The target was the alkaline phosphatase synthesis transcriptional regulatory protein PhoP, from Planctomycetaceae.

Target sequence: MSSVPQRILVVEDNKAMSSVLRFNIQRAGYEVFVANNGVEGLEIINQHAIEFIISDYQMPQMGGYDFALQMRKTPGYESVPLAMCSAKGFELNPDELSEKLQVIKLFYKPFSPREIVNFINETLSETVNKS

Starting minibinder sequence: SPVTPEEEAEMERLIKKYGPVLERIVKDLMKGLSVEEMERRIRELAREVGIEGFKAFLRRRIELLRRKEGENDEKAQVSRMVLDVLEPQ

All structures were predicted, and every effect on binding was judged from a model's scoring of the interface rather than measured.

The first step was M30E+Q77A. The binder's Met30 had rested against the target's Lys15 and Ala16, while its Gln77 touched Met17, Phe111, Ser112 and Pro113 and hydrogen-bonded to the Phe111 backbone. Predicted affinity was higher, and the pair became the current lead. Glu30 still met the target's Lys15, and Ala77 retained Met17 and Pro113, while the binder's Val78 gained the target's Val20. A smaller residue at 77 may have let helix 4 settle differently, though neither substitution was tested alone.

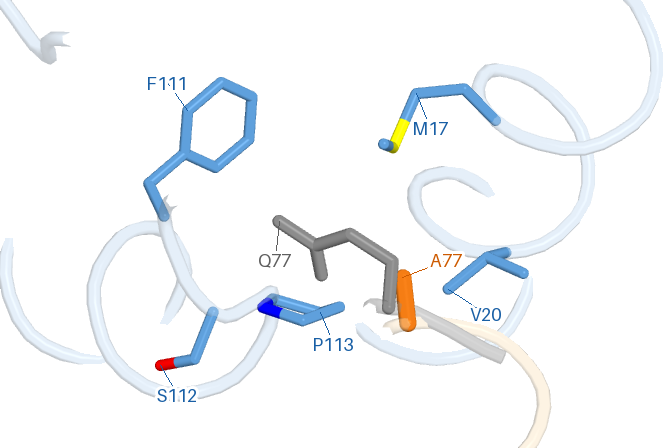
Q77A near the target's Met17, Val20, Phe111, Ser112 and Pro113, with the old side chain gray, the new one orange and target residues blue. Throughout, dashed lines are the polar contacts of just the one model drawn; only those that persist from model to model count as bonds in the text.

Next came M81H, in helix 4, where methionine had packed against the target's Val20 and Phe23. The variant was far inferior by the score. Histidine kept both contacts and added a hydrogen bond to the target's Asn24, but the binder's Leu29 lost Ser19 and Val20. The rigid, polar ring probably fitted poorly here and disturbed the neighboring helix.

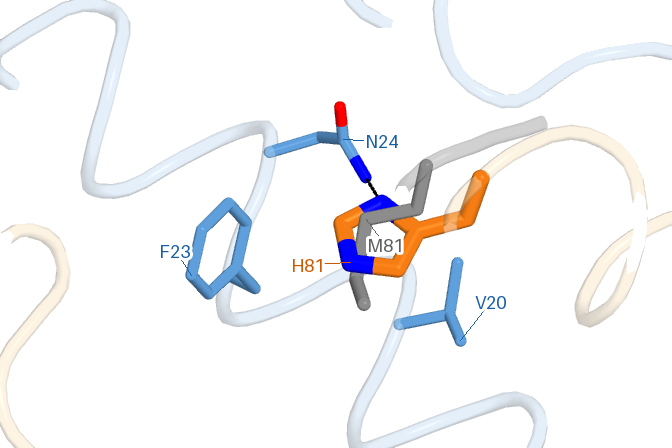
M81H beside the target's Val20, Phe23 and Asn24.

L29M altered a helix 1 leucine that touched the target's Ser19, Val20 and Phe23 and formed a backbone hydrogen bond with Arg22. The substitution was predicted to diminish binding. Methionine held only Ser19 and Val20, suggesting that the site required leucine's particular shape as well as its hydrophobicity.

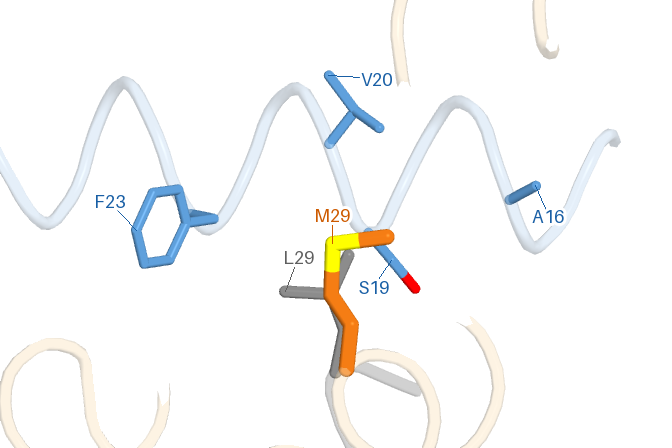
L29M with the target's Ala16, Ser19, Val20 and Phe23.

E74I+A77G+D84Q changed helix 4 along its length. Glu74 had touched the target's Ala16 and Met17, Ala77 had met Met17 and Pro113, and Asp84 had formed a salt bridge with Arg114. Predicted affinity fell sharply. Ile74 lay against the target's Asn14 and Met17, but Gly77 merely grazed Pro113, and neutral Gln84 gave up the salt bridge. Lost charge pairing, thinner packing and glycine's tendency to loosen helices could all have contributed.

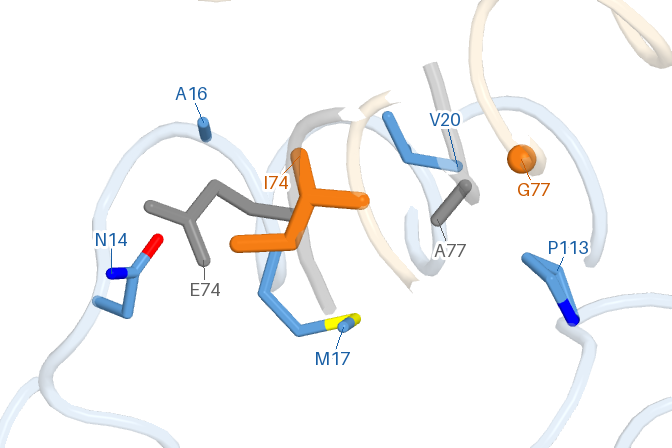
E74I and A77G near the target's Asn14, Ala16, Met17, Val20 and Pro113.

In L33I+A77L, the binder's loop residue Leu33 had only brushed the target's Arg22, and Ala77 had packed against Met17 and Pro113. The score was essentially unchanged, and the current lead stood. Ile33 made no lasting contact. Leu77 added the target's Val20 and Phe111, but the binder's Val78 lost Val20, so the extra bulk may simply have traded one contact for another.

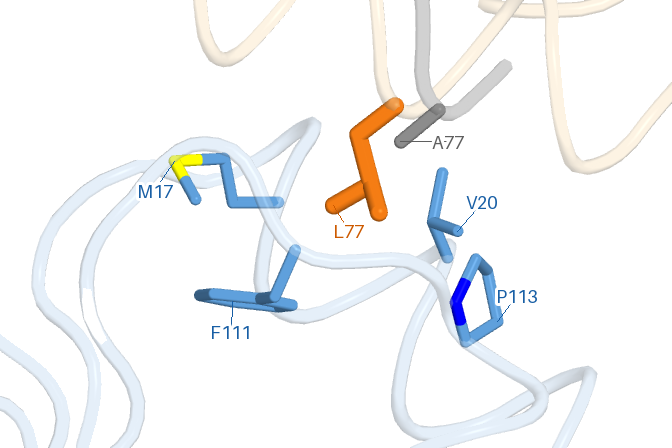
A77L among the target's Met17, Val20, Phe111 and Pro113.

D73Y replaced a helix 4 aspartate lying against the target's Lys109 and Pro110. Predicted affinity stayed about level, and the substitution was not kept. Tyrosine additionally reached the target's Met17 and Phe111, while the binder's Glu74 lost Ala16. The wider contact may have been offset by removing a negative charge near the lysine.

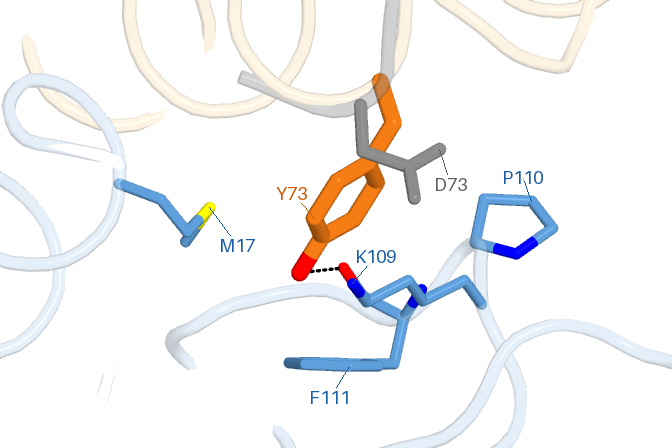
D73Y with the target's Met17, Lys109, Pro110 and Phe111.

M81S returned to the methionine on the target's Val20 and Phe23. This step was predicted to boost binding and supplied the new current lead. Serine gave up that packing and hydrogen-bonded to the target's Asn24. Because histidine had also bonded to Asn24, the bond alone could not explain the gain. More likely, the site favored a polar group small enough to avoid crowding.

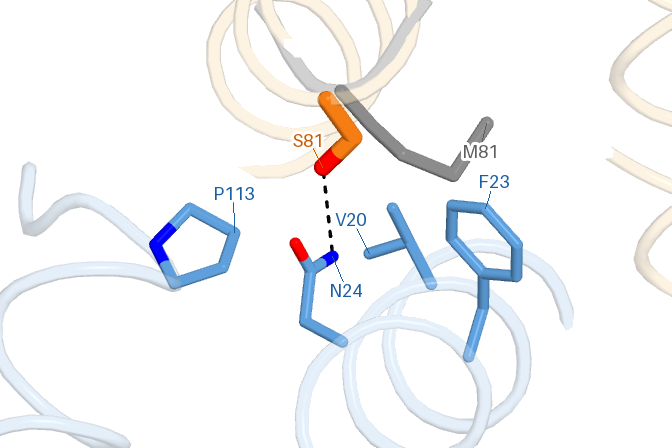
M81S near the target's Val20, Phe23, Asn24 and Pro113.

L29V+M38F changed two binder residues that packed on the target's Phe23, with Leu29 also making its backbone bond to Arg22. By the score, the result was greatly inferior. Phe38, in helix 2, still touched Phe23, but Val29 met only the target's Ser19. Valine was plausibly too short, although the added aromatic ring may also have strained the fit.

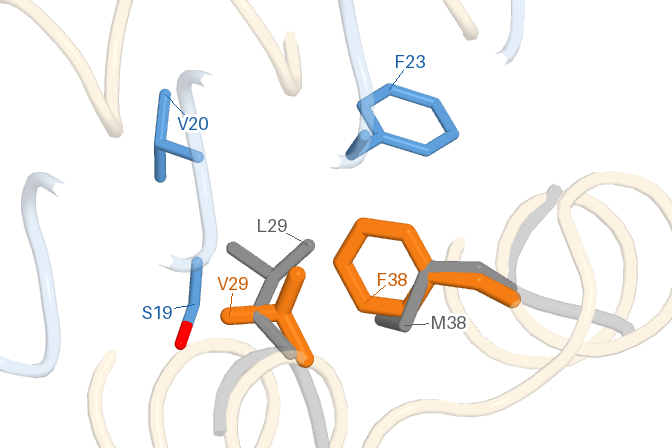
L29V and M38F beside the target's Ser19, Val20 and Phe23.

The following step was L29A+E30A+V35N. Leu29 had engaged the target's Arg22 and Phe23, Glu30 had touched Lys15, and Val35 in helix 2 had rested on Phe23, Gln26 and Arg27. Predicted affinity was much lower. Both alanines only skimmed the target's Ser19, and Asn35 hydrogen-bonded to the Gln26 backbone but left Phe23. The new bond apparently could not make up for so much lost packing.

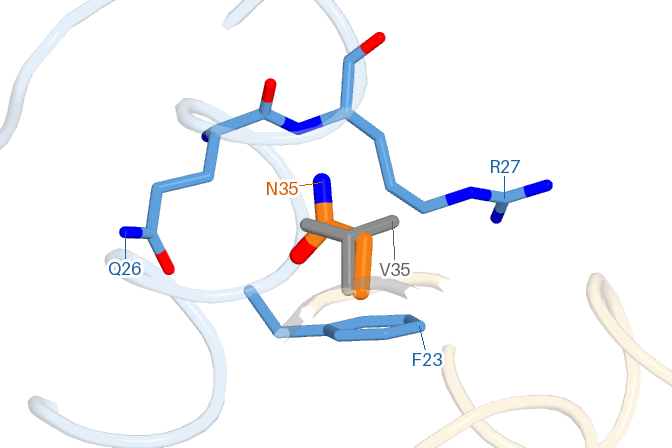
V35N with the target's Phe23, Gln26 and Arg27.

E74A shortened the binder glutamate that lay against the target's Ala16 and Met17. It made no appreciable difference to the score and was not carried forward. Alanine kept only Met17, which suggested that the acidic group and its reach to Ala16 contributed little.

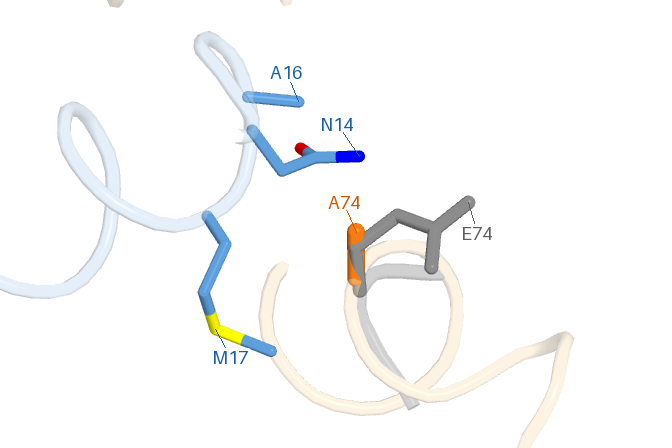
E74A near the target's Asn14, Ala16 and Met17.

K75V+A76F+R80A was again confined to helix 4. Neither Lys75 nor Ala76 had made a persistent contact, and Arg80 had sat close to the like charge of the target's Arg114. The variant proved superior by the score and became the current lead. Phe76 spread over the target's Pro110, Phe111 and Ser112, Ala80 touched Ser112, and Val75 still had no steady partner. Elsewhere, the binder's Glu30 hydrogen-bonded to the target's Ala16 backbone, and its Ile42 reached Phe23. Aromatic packing and relief of charge repulsion were both plausible causes, but their shares could not be separated.

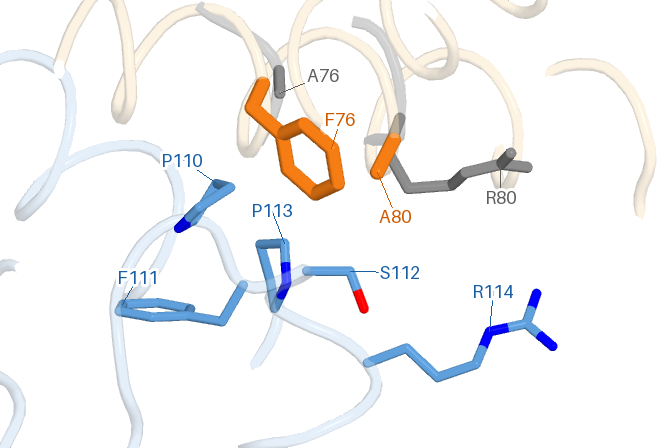
A76F and R80A along the target's Pro110, Phe111, Ser112, Pro113 and Arg114.

L29I+D73N+A77M followed. Leu29 had been touching the target's Val20 and Phe23 and bonding to Arg22, Asp73 had met Lys109, and Ala77 had met Met17 and Pro113. The combination was predicted to diminish binding. Ile29 kept the backbone bond but lost Phe23, while Asn73 added Met17. Met77 reached broadly, as far as the target's Leu21, yet the binder's Ala80 lost Ser112 and its Glu30 lost the bond to Ala16. The altered shapes may have shifted the binder on the surface.

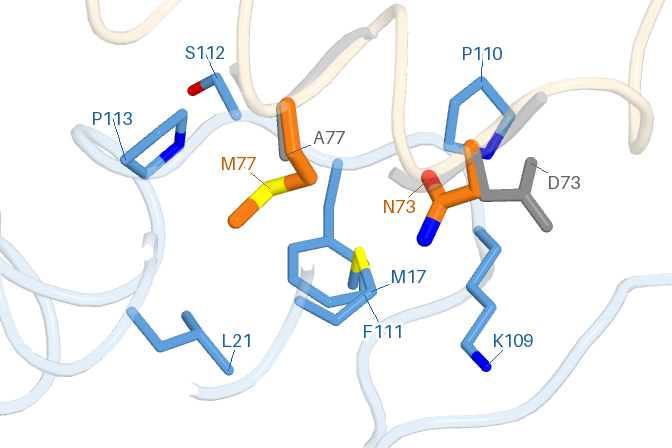
A77M and D73N with the target's Met17, Leu21 and Lys109 through Pro113.

In I42V+F76L+S81V, the binder's Ile42 had touched the target's Phe23, Phe76 had covered Pro110 through Ser112, and Ser81 had bonded to Asn24. Predicted affinity was lower. Val42 no longer held the target, and Leu76 retained only Pro110. Val81 packed against the target's Val20, Phe23, Asn24 and Pro113 but had no hydroxyl to offer. Its added packing seemingly did not repay the lost bond and the two shortened side chains.

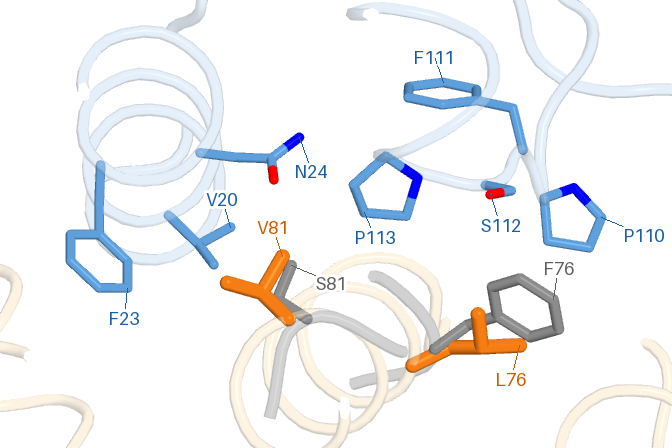
S81V and F76L near the target's Val20, Phe23, Asn24 and Pro110 through Pro113.

L29W+E30I+D84K replaced Leu29, which met the target's Val20, Arg22 and Phe23, Glu30, which met Lys15 and Ala16, and Asp84, the partner of Arg114. This design scored as far inferior. Trp29 kept the packing but lost the bond to Arg22, Ile30 lost Ala16, and Lys84 put a positive charge beside Arg114. Turning attraction into repulsion was a likely cost, though the helix 1 changes could have mattered as much.

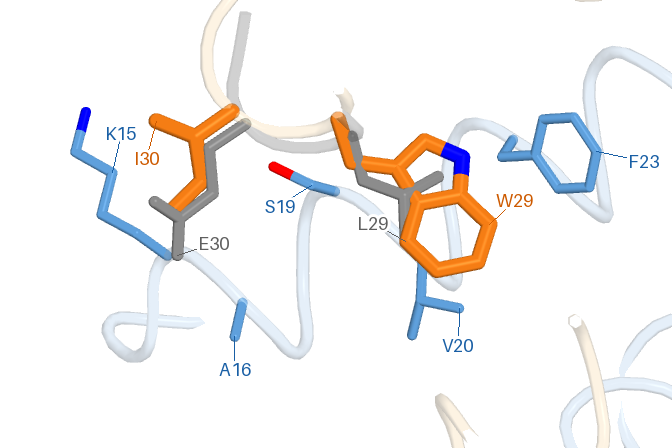
L29W and E30I with the target's Lys15, Ala16, Ser19, Val20 and Phe23.

A77Q+V78L enlarged adjacent binder residues, Ala77 on the target's Met17 and Pro113, and Val78 on Val20. The step lowered predicted affinity. Gln77 recovered its original hydrogen bond to the target's Phe111 backbone, and Leu78 kept Val20, but the binder's Glu30 lost Ala16 and its Ala80 lost Ser112. The combined bulk may have prevented close seating.

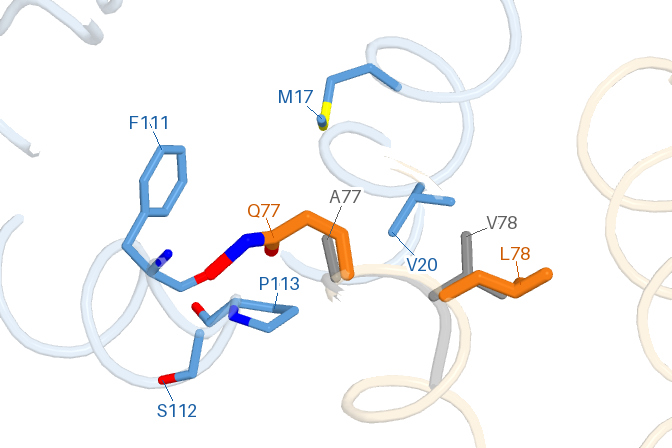
A77Q and V78L beside the target's Met17, Val20, Phe111, Ser112 and Pro113.

E30L+V78K acted on the binder's Glu30, which touched the target's Lys15 and bonded to the Ala16 backbone, and on Val78, which packed against Val20. It was predicted to diminish binding greatly. Leu30 held only Lys15, and Lys78 scarcely reached Ala16 and Val20. Losing an acid near a lysine and placing a charge against a nonpolar patch were both likely liabilities.

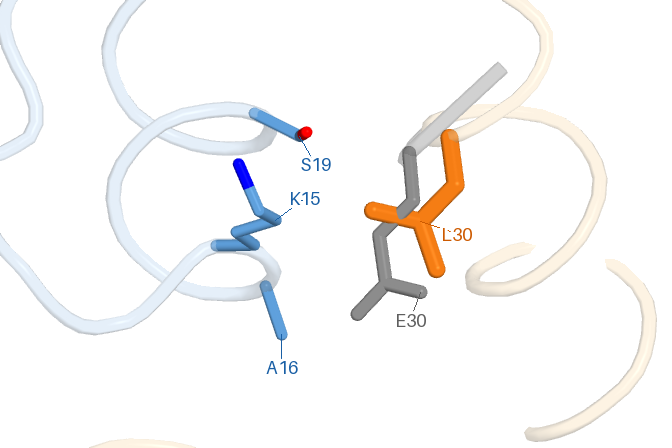
E30L near the target's Lys15, Ala16 and Ser19.

The best design overall was therefore the lead formed by M30E+Q77A, M81S and K75V+A76F+R80A. It was far superior to the starting design by the score, and its interface was predicted with confidence.

Its sequence was: SPVTPEEEAEMERLIKKYGPVLERIVKDLEKGLSVEEMERRIRELAREVGIEGFKAFLRRRIELLRRKEGENDEVFAVSASVLDVLEPQ

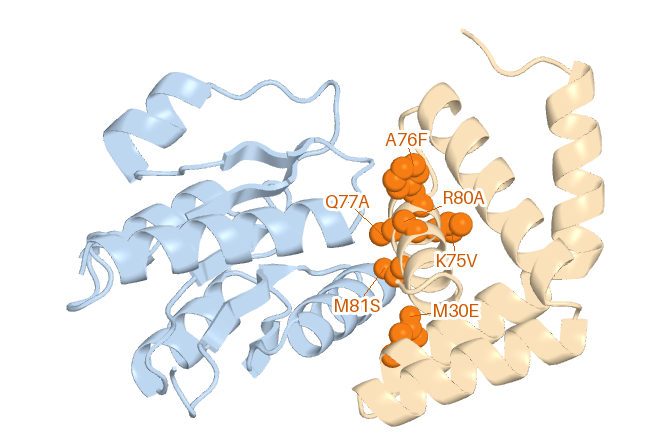
The whole final complex, with the target pale blue, the binder pale orange and side chains that differ from the start as orange spheres.

The predictions favored a well-fitted hydrophobic surface around the target's Val20 and Phe23, supplied by the binder's Leu29, Val35, Met38, Ile42, Val78 and Val85. Every variant that replaced Leu29 scored lower, although only methionine was tested alone. On helix 4, they favored a small polar residue at 81 facing the target's Asn24, where serine was preferred to methionine and histidine. Alanine sufficed at 77, and the best design had an aromatic ring at 76 over the target's Pro110 through Ser112. Binder positions 73 and 74 tolerated the single substitutions tried.

Acidic binder residues complemented the target's basic ones, with Glu30 beside Lys15 and salt bridges from Glu39 to Arg27, Glu69 to Lys88 and Asp84 to Arg114. Mostly on the evidence of combined substitutions, the predictions argued against positive charge at binder positions 78, 80 and 84, glycine at 77, and stripping packing from the target's Phe23 at positions 29, 35 and 42. They gave no reason to add bulk merely to make more contacts.